# Nanobody substitutions against acetolactate synthase

The target is acetolactate synthase from Gammaproteobacteria.

Target sequence, possibly a single domain: MTQHTLTIQATSRPELLERVLRITRHRGFMVKQFSMAHSEDCQSVDIEVTVDSERPISALYHQLDKLWDVNGVTILEQQQKQQISA

Starting nanobody, numbered sequentially rather than by an antibody scheme: QLQLVESGGGLVQAGGSLRLSCTASGRTAIAGWFRQGPGKEREFVALILWLIGRTYYADSVKGRFTISRDNAKNTLYLQMNSLKSEDTAVYYCAANPYYSGQAYEHDYWGKGTRVTVSS

The predicted pose of the binder on its target:
């Protein structure tokens, strides 16, 4: 099991959180931590989700990035204490 | 066209404290601090998810440095405590107005502020 964290920015819709969680489960990722916040105008939502899986995180990333109401997805690689510099 | 301006650098004695600021010209989604010591490569220091408030730190600064932000002022902070000579570096503010790819990939950079820690 490898732990990964994703950040997601999406258009705020009633079913969005359910759909994110459903895709995460369907792709074989177990949710360990979940946080969210709406923008001030409530038109968008930011989500941080931490998952465990034996599958590569890129599989979940691509599935979430394909959602029409998802505007961006970022992978955070903190669980292995790796640094990526620009 | 996001502009980032760092301030608050200076000379400080080992064991001392310093607070860096970075004012952004617009909204950010992910923002952080990097540093480059004399003759060294630029390295990650700290990162914050702007809206959610979640923070991440390099192992070398955990427990000593605190990243924070003030949304009303579009300003990022780095509180540096228990400073050591190895913390001497030019500190850079970096940000991305979007979530895109790896979290440490920032499209916009400030010009840096110099921190010198004397022993």
């Amino acid at each position: 099991m490898t732990q990964h964290t994703l950040t997601i920015q999406a258009t705020s819709r009633p079913e969005l959180l359910e759909r994110v969680l459903r895709i995460t489960r369907h792709r074989g990722f177990m949710v360990k931590q979940f946080s969210m916040a709406h923008s001030e105008d409530c038109q968008s939502v930011d989500i941080e989700v931490t998952v465990d899986s034996e599958r590569p995180i890129s599989a979940l990333y691509h599935q979430l990035d394909k959602l029409w109401d998802v505007n961006g997805v970022t992978i955070l690689e903190q669980q292995q204490k790796q640094q990526i510099s620009a | 066209q996001l502009q980032l301006v760092e301030s608050g650098g200076g000379l400080v004695q080992a064991g001392g404290s310093l607070r860096l600021s970075c004012t952004a010209s617009g909204r950010t989604a992910i923002a952080g601090w990097f540093r480059q010591g004399p003759g060294k490569e630029r390295e990650f220091v700290a990162l914050i998810l702007w809206l959610i408030g979640r923070t991440y730190y390099a192992d070398s600064v955990k427990g000593r440095f605190t990243i924070s932000r003030d949304n009303a002022k579009n300003t990022l902070y780095l509180q540096m405590n228990s400073l050591k000579s190895e913390d001497t570096a030019v500190y850079y503010c970096a940000a991305n107005p979007y979530y895109s790819g790896q979290a440490y990939e920032h499209d916009y950079w400030g010009k840096g502020t110099r921190v010198t820690v004397s022993s």

All structures and binding effects here are predicted by computation, and none was measured experimentally.

## I52S and A103M

Q: What happens when the starting nanobody takes I52S in its second binding loop, CDR2, and A103M in its third, CDR3?

A: The pair is predicted to be deleterious. Binder I52 originally rests against target strand residues D46, I47 and E48, while A103 only grazes target T74. The mutant cannot be placed reliably. Lost packing at position 52 is a plausible cause, but the substitutions are not separated.

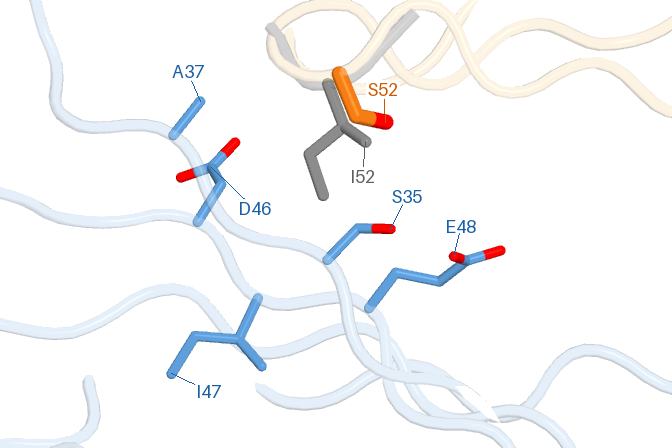
I52S overlaid on the earlier pose, with the old side chain gray, the new one orange, and target S35, A37 and D46–E48 blue. Each close-up shows one of several predicted models, with close polar atoms joined by dashes; the text goes by what most predictions agree on, which may be fewer bonds.

## I52T and Y104L

Q: How does threonine fare at position 52, alongside Y104L in CDR3?

A: The predicted effect is negative, and the binding mode is uncertain. Threonine branches like isoleucine but is smaller and polar, so it may cover target D46–E48 less well. Binder Y104 only brushes target Q78 and Q82, although its replacement could also contribute.

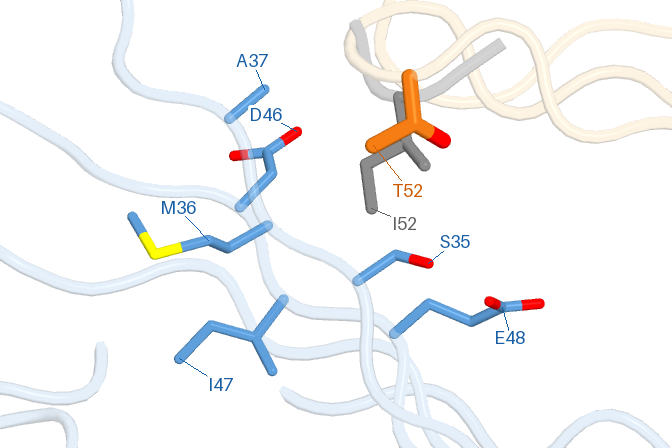
I52T overlaid on the earlier pose, beside target S35–A37 and D46–E48.

## L49I and S100T

Q: What follows from two conservative substitutions, L49I in CDR2 and S100T in CDR3?

A: Together they are predicted to diminish binding. Binder L49 lies against target T7 and E48, and S100 has a backbone hydrogen bond with target T74. Both replacements branch next to the backbone and might crowd these sites, but no dependable pose is available to check.

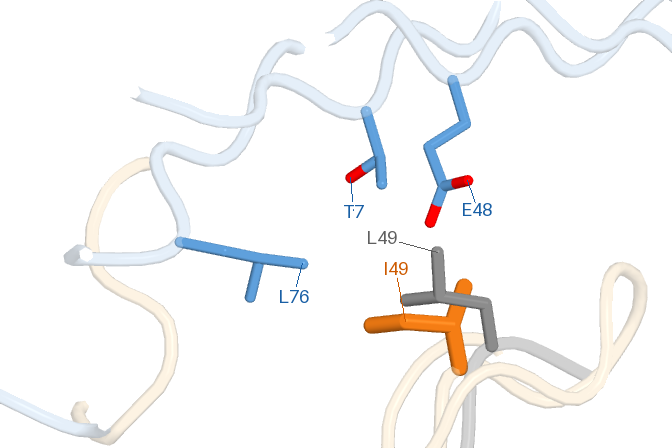
L49I with target T7, E48 and L76.

## Y56L

Q: What does Y56L do at the edge of CDR2?

A: It is predicted to be deleterious, leaving the start as the working design. The tyrosine hydrogen-bonds to target E48 and leans on target L76. The mutant's placement is unresolved, but leucine lacks the hydroxyl and ring that probably serve these partners.

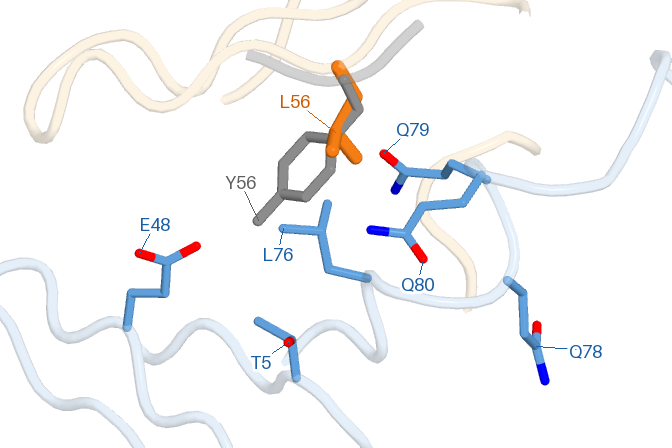
Y56L among target T5, E48, L76 and Q78–Q80.

## R54S

Q: How does binding respond when R54S removes a positive charge from CDR2?

A: The substitution is predicted to boost binding and enters the working design. Arginine lies against target E48 and forms a salt bridge with it, whereas serine makes a hydrogen bond. The short side chain may satisfy the carboxylate without the cost of immobilizing a long, flexible one.

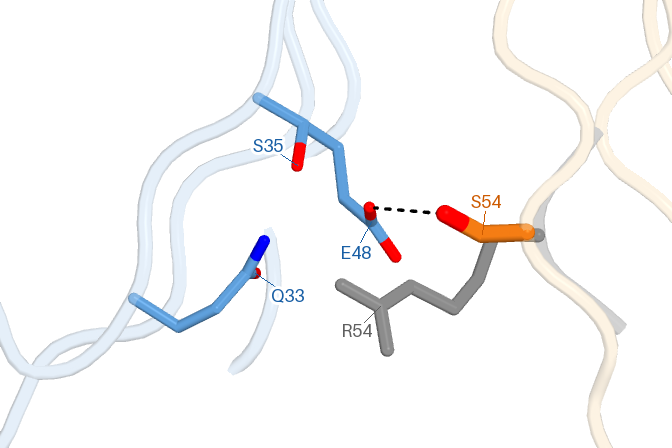
R54S near target Q33, S35 and E48.

## L49H

Q: With S54 in place, what is the effect of L49H?

A: The predicted effect is strongly negative. Leucine fits against target T7 and E48, while the histidine mutant has no trustworthy pose. A rigid, polar ring is probably a poor match for the carbon portions of those side chains.

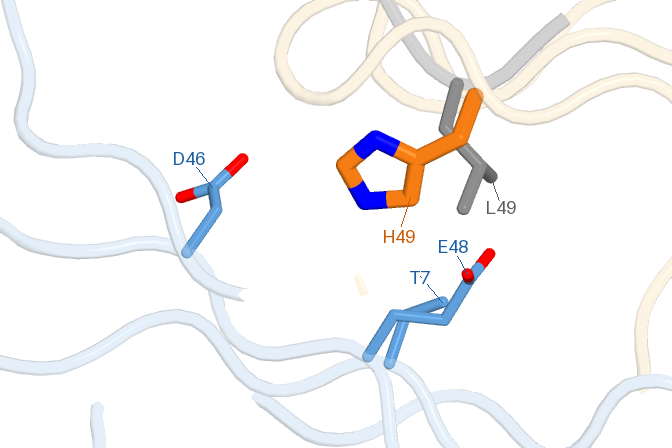
L49H beside target T7, D46 and E48.

## I52L

Q: Does moving a side-chain branch, through I52L, matter?

A: Here it is predicted to be neutral, so I52 stays. Leucine keeps the contacts with target D46–E48 and adds M36 and A37. The pose shifts: target L76 meets binder L49 and A103 instead of L47, and A103 gains a backbone-to-backbone hydrogen bond with target I75. These extra contacts bring no computed advantage.

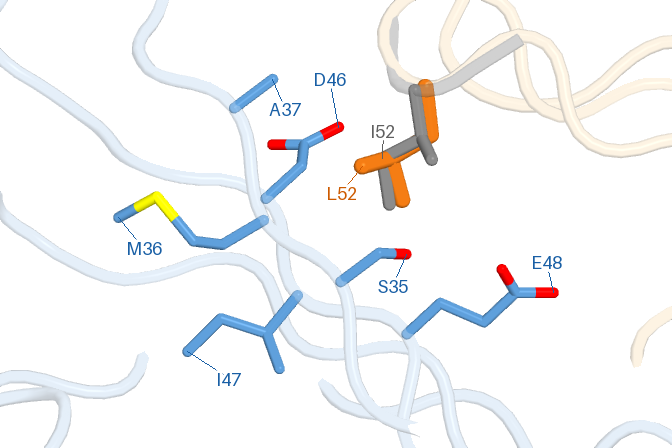
I52L with target S35–A37 and D46–E48.

## Y56G

Q: What happens when Y56G removes the tyrosine side chain entirely?

A: Binding is predicted to diminish, and Y56 is kept. The mutant's orientation is uncertain, but glycine cannot reproduce the side-chain hydrogen bond to target E48 or the packing against target L76, which likely explains the loss.

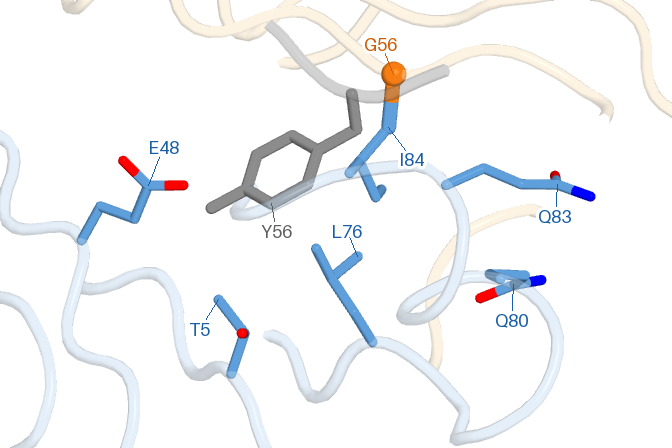
Y56G with target T5, E48, L76, Q80, Q83 and I84.

## I52G

Q: How does the working design respond to I52G?

A: This substitution is predicted to be highly deleterious, and no reliable complex emerges. Glycine removes the nonpolar surface that covers target D46–E48 and may also loosen CDR2. Beside the leucine result, this suggests that position 52 needs bulk.

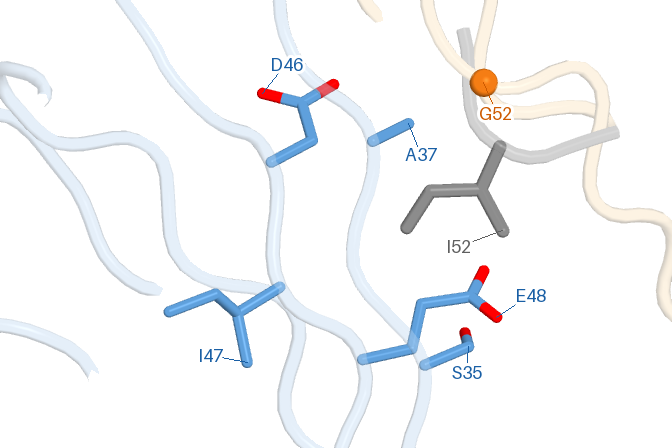
I52G near target S35, A37 and D46–E48.

## I52G and H106Y

Q: What if I52G is accompanied by H106Y in CDR3?

A: The predicted effect is again strongly negative, and neither is retained. Binder H106 has no persistent target contact, and the mutant cannot be positioned with confidence. Tyrosine there apparently cannot make up for the packing lost at target D46–E48.

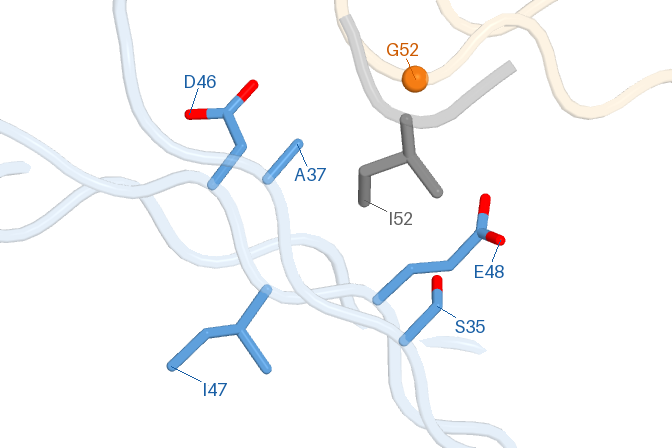
I52G in the double mutant, with target S35, A37 and D46–E48.

## Y56L alongside S54

Q: How does Y56L fare now that nearby position 54 is serine?

A: It is still predicted to be deleterious and is set aside. In a shifted pose, leucine merely skims target E77 and Q79, without tyrosine's hydrogen bond to target E48 or its contact with L76. Hydrophobicity alone seems insufficient here.

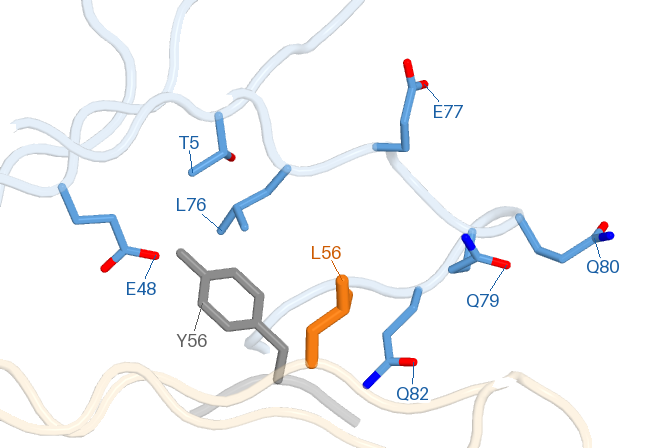
Y56L with target T5, E48, L76, E77, Q79, Q80 and Q82.

## Y99R and Y104Q

Q: What comes of replacing two CDR3 tyrosines through Y99R and Y104Q?

A: The pair is predicted to be beneficial and joins the working design. Y99 lies across target T7, I8, Q9, D46 and G72 and hydrogen-bonds to D46, yet R99 only brushes target Q9 and N71. Position 104 has no lasting contact before or after.

As the pose shifts, binder I30, R42 and L51 gain packing against target T74, I84 and S39, respectively, while S100 loses its backbone hydrogen bond to target T74. The local contacts do not explain the gain. Repositioning might, but neither substitution can be credited alone.

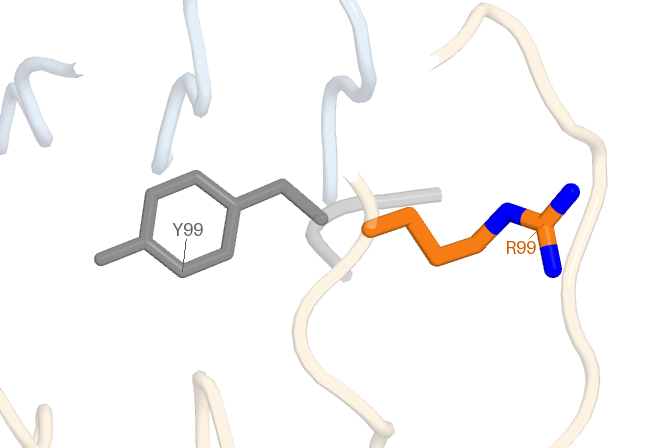
Y99R with the old binder overlaid on the new pose and no target residue near enough to draw.

## I30S and Q102S

Q: What do the serines of I30S in CDR1 and Q102S in CDR3 do?

A: They are predicted to diminish binding sharply and are dropped. I30 sits against target T7 and T74, whereas S30 holds no stable contact. Position 102 trades a glancing touch on target N71 for others on T74–L76. The binder moves, and its R42, L47 and N96 lose their contacts with target I84, L76 and Q79, respectively. I30 may be a hydrophobic anchor, though Q102S could share the blame.

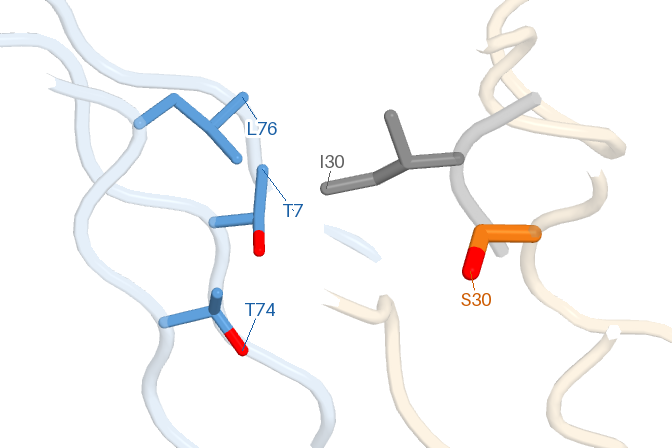
I30S with target T7, T74 and L76.

## Y98R

Q: What is the effect of Y98R, next to binder R99?

A: The predicted effect is positive, and R98 is carried forward. Tyrosine touches and hydrogen-bonds to target S44, while arginine instead forms a salt bridge with target D46. This charge pairing plausibly outweighs both the S44 contact and a lost hydrogen bond from binder N96 to target Q79.

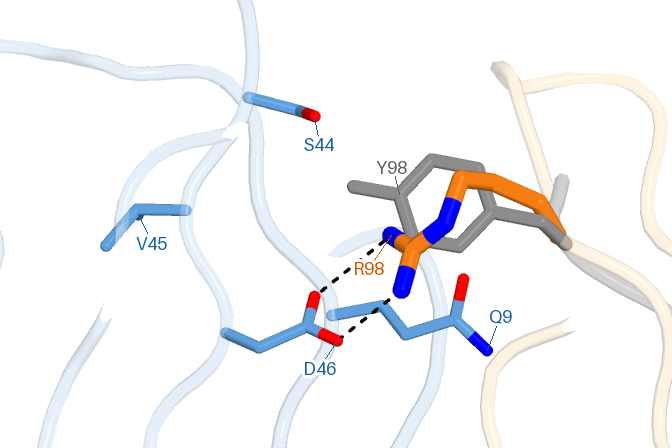
Y98R beside target Q9 and S44–D46.

## Y56V

Q: With CDR3 altered, how does Y56V perform?

A: Valine is predicted to be deleterious, so tyrosine remains. The hydrogen bond to target E48 disappears, and valine scarcely reaches target L76 and Q80. Like leucine and glycine, it seems to lack the length and polar tip to span E48 and L76.

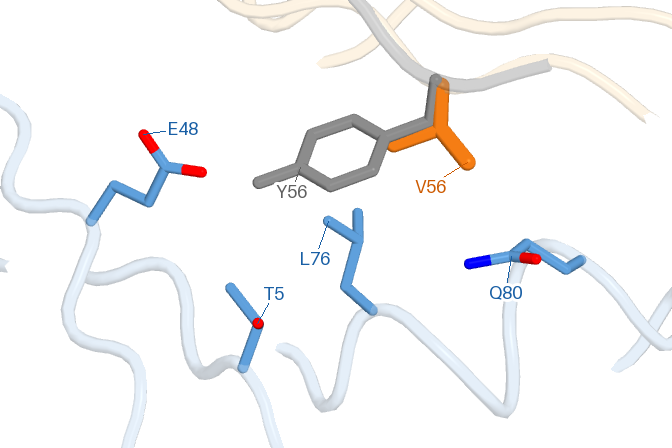
Y56V with target T5, E48, L76 and Q80.

## A29V and D107S

Q: What results from A29V in CDR1 together with D107S in CDR3?

A: The combination is predicted to boost binding, and both enter the working design. V29 rests on target Q9, as alanine does. S107 keeps aspartate's hydrogen bond to target Q79 but loses the one to Q82.

Elsewhere, binder N96 regains its hydrogen bond to target Q79, R99 gains a backbone hydrogen bond with target N71, and Q102 bonds to the backbone of target L67. CDR3 may be better seated, although the contribution of each substitution is unknown.

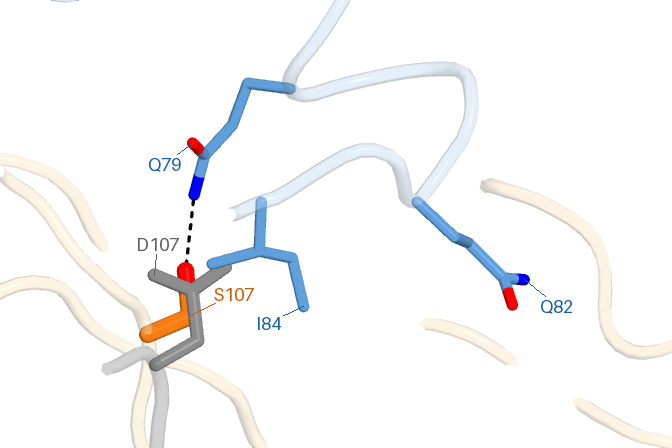
D107S near target Q79, Q82 and I84.

## I52M and R99Y

Q: What happens when I52M is paired with R99Y, which restores the original tyrosine?

A: A large negative effect is predicted, and both are discarded. In the working design, I52 covers target S35, M36 and D46–E48, and R99 makes backbone hydrogen bonds with target Q9 and N71. The mutant has no convincing pose. Flexible methionine may fit poorly, tyrosine may disturb the repositioned CDR3, or both.

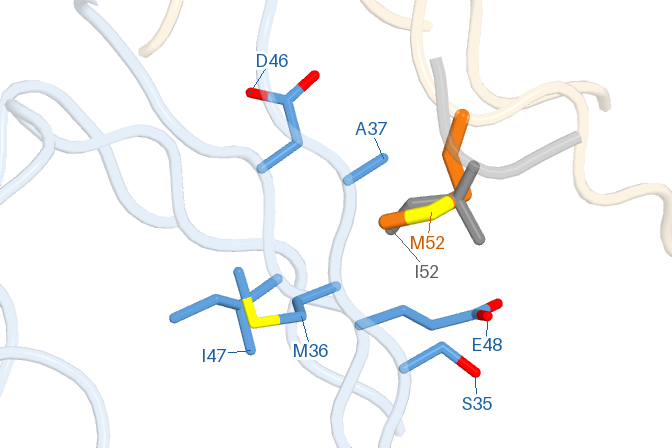
I52M with target S35–A37 and D46–E48.

## I52L with altered CDR1 and CDR3

Q: How does I52L behave in the current working design?

A: It is now predicted to be strongly deleterious, so isoleucine stays. Leucine retains target S35, M36 and D46–E48 and adds A37. However, backbone hydrogen bonds vanish between binder P97 and target Q9, and from binder R99 and A103 to target N71. A shape change tolerated earlier may now ease CDR3 out of position.

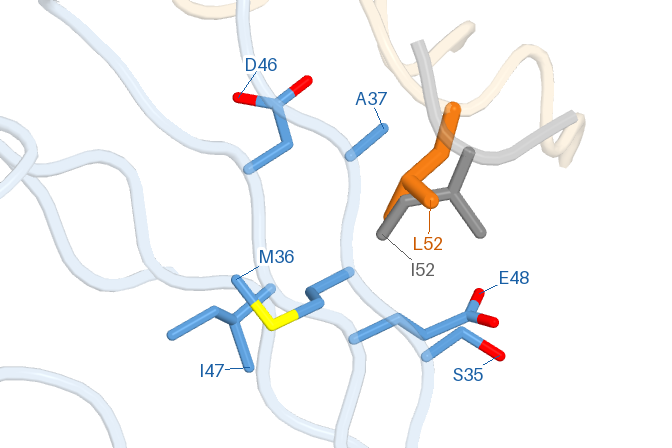
I52L beside target S35–A37 and D46–E48.

## L49F

Q: What does the larger hydrophobic side chain of L49F do?

A: It is predicted to diminish binding greatly and is not adopted. Phenylalanine keeps target T7 and E48 and reaches L76, while binder N71 gains a hydrogen bond to target E40. But binder N96 loses its bond to target Q79, and P97 and R99 lose their backbone bonds with target Q9. The ring may gain local packing at the expense of CDR3's fit.

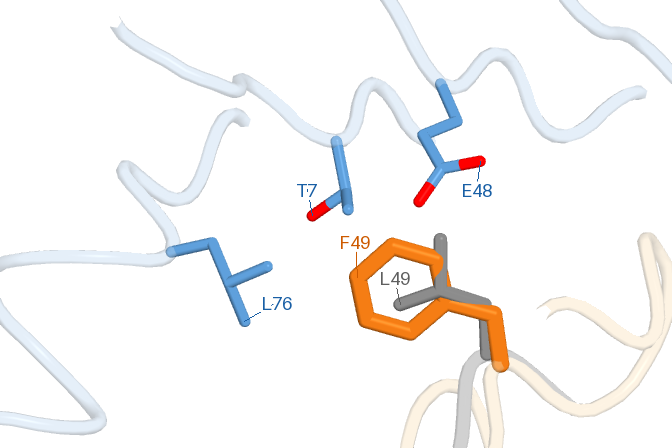
L49F with target T7, E48 and L76.

## A29V, R54S, Y98R, Y99R, Y104Q and D107S together

The best design overall carries these six substitutions. It is predicted to bind far better than the start, and its interface is modelled with confidence.

Final sequence: QLQLVESGGGLVQAGGSLRLSCTASGRTVIAGWFRQGPGKEREFVALILWLIGSTYYADSVKGRFTISRDNAKNTLYLQMNSLKSEDTAVYYCAANPRRSGQAQEHSYWGKGTRVTVSS

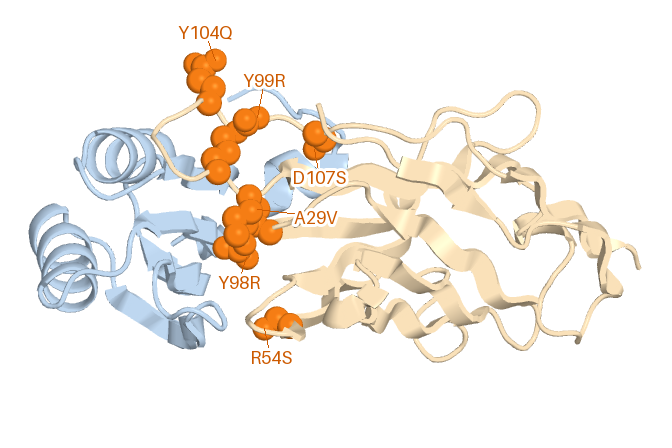
The final complex, with the target pale blue, the binder pale orange, and side chains that differ from the start as orange spheres.

## What this target wants from a binder

The predictions favor closely fitted aliphatic side chains against the target's strands: binder L49 on T7 and E48, I52 on S35, M36 and D46–E48, and probably I30 on T74. They also favor particular partners for the target's acidic residues. Target D46 suits binder R98, while E48 suits a small serine at 54 and a tyrosine at 56 that also reaches target L76.

In CDR3, the favored arrangement hydrogen-bonds to target Q9, N71 and Q79, often through backbone atoms. R99 with Q104, and V29 with S107, are supported only as pairs.

The predictions argue against shrinking position 52, placing histidine or phenylalanine at 49, or making 56 aliphatic or glycine. They also disfavor extra CDR2 packing when it comes with the loss of CDR3's hydrogen bonds.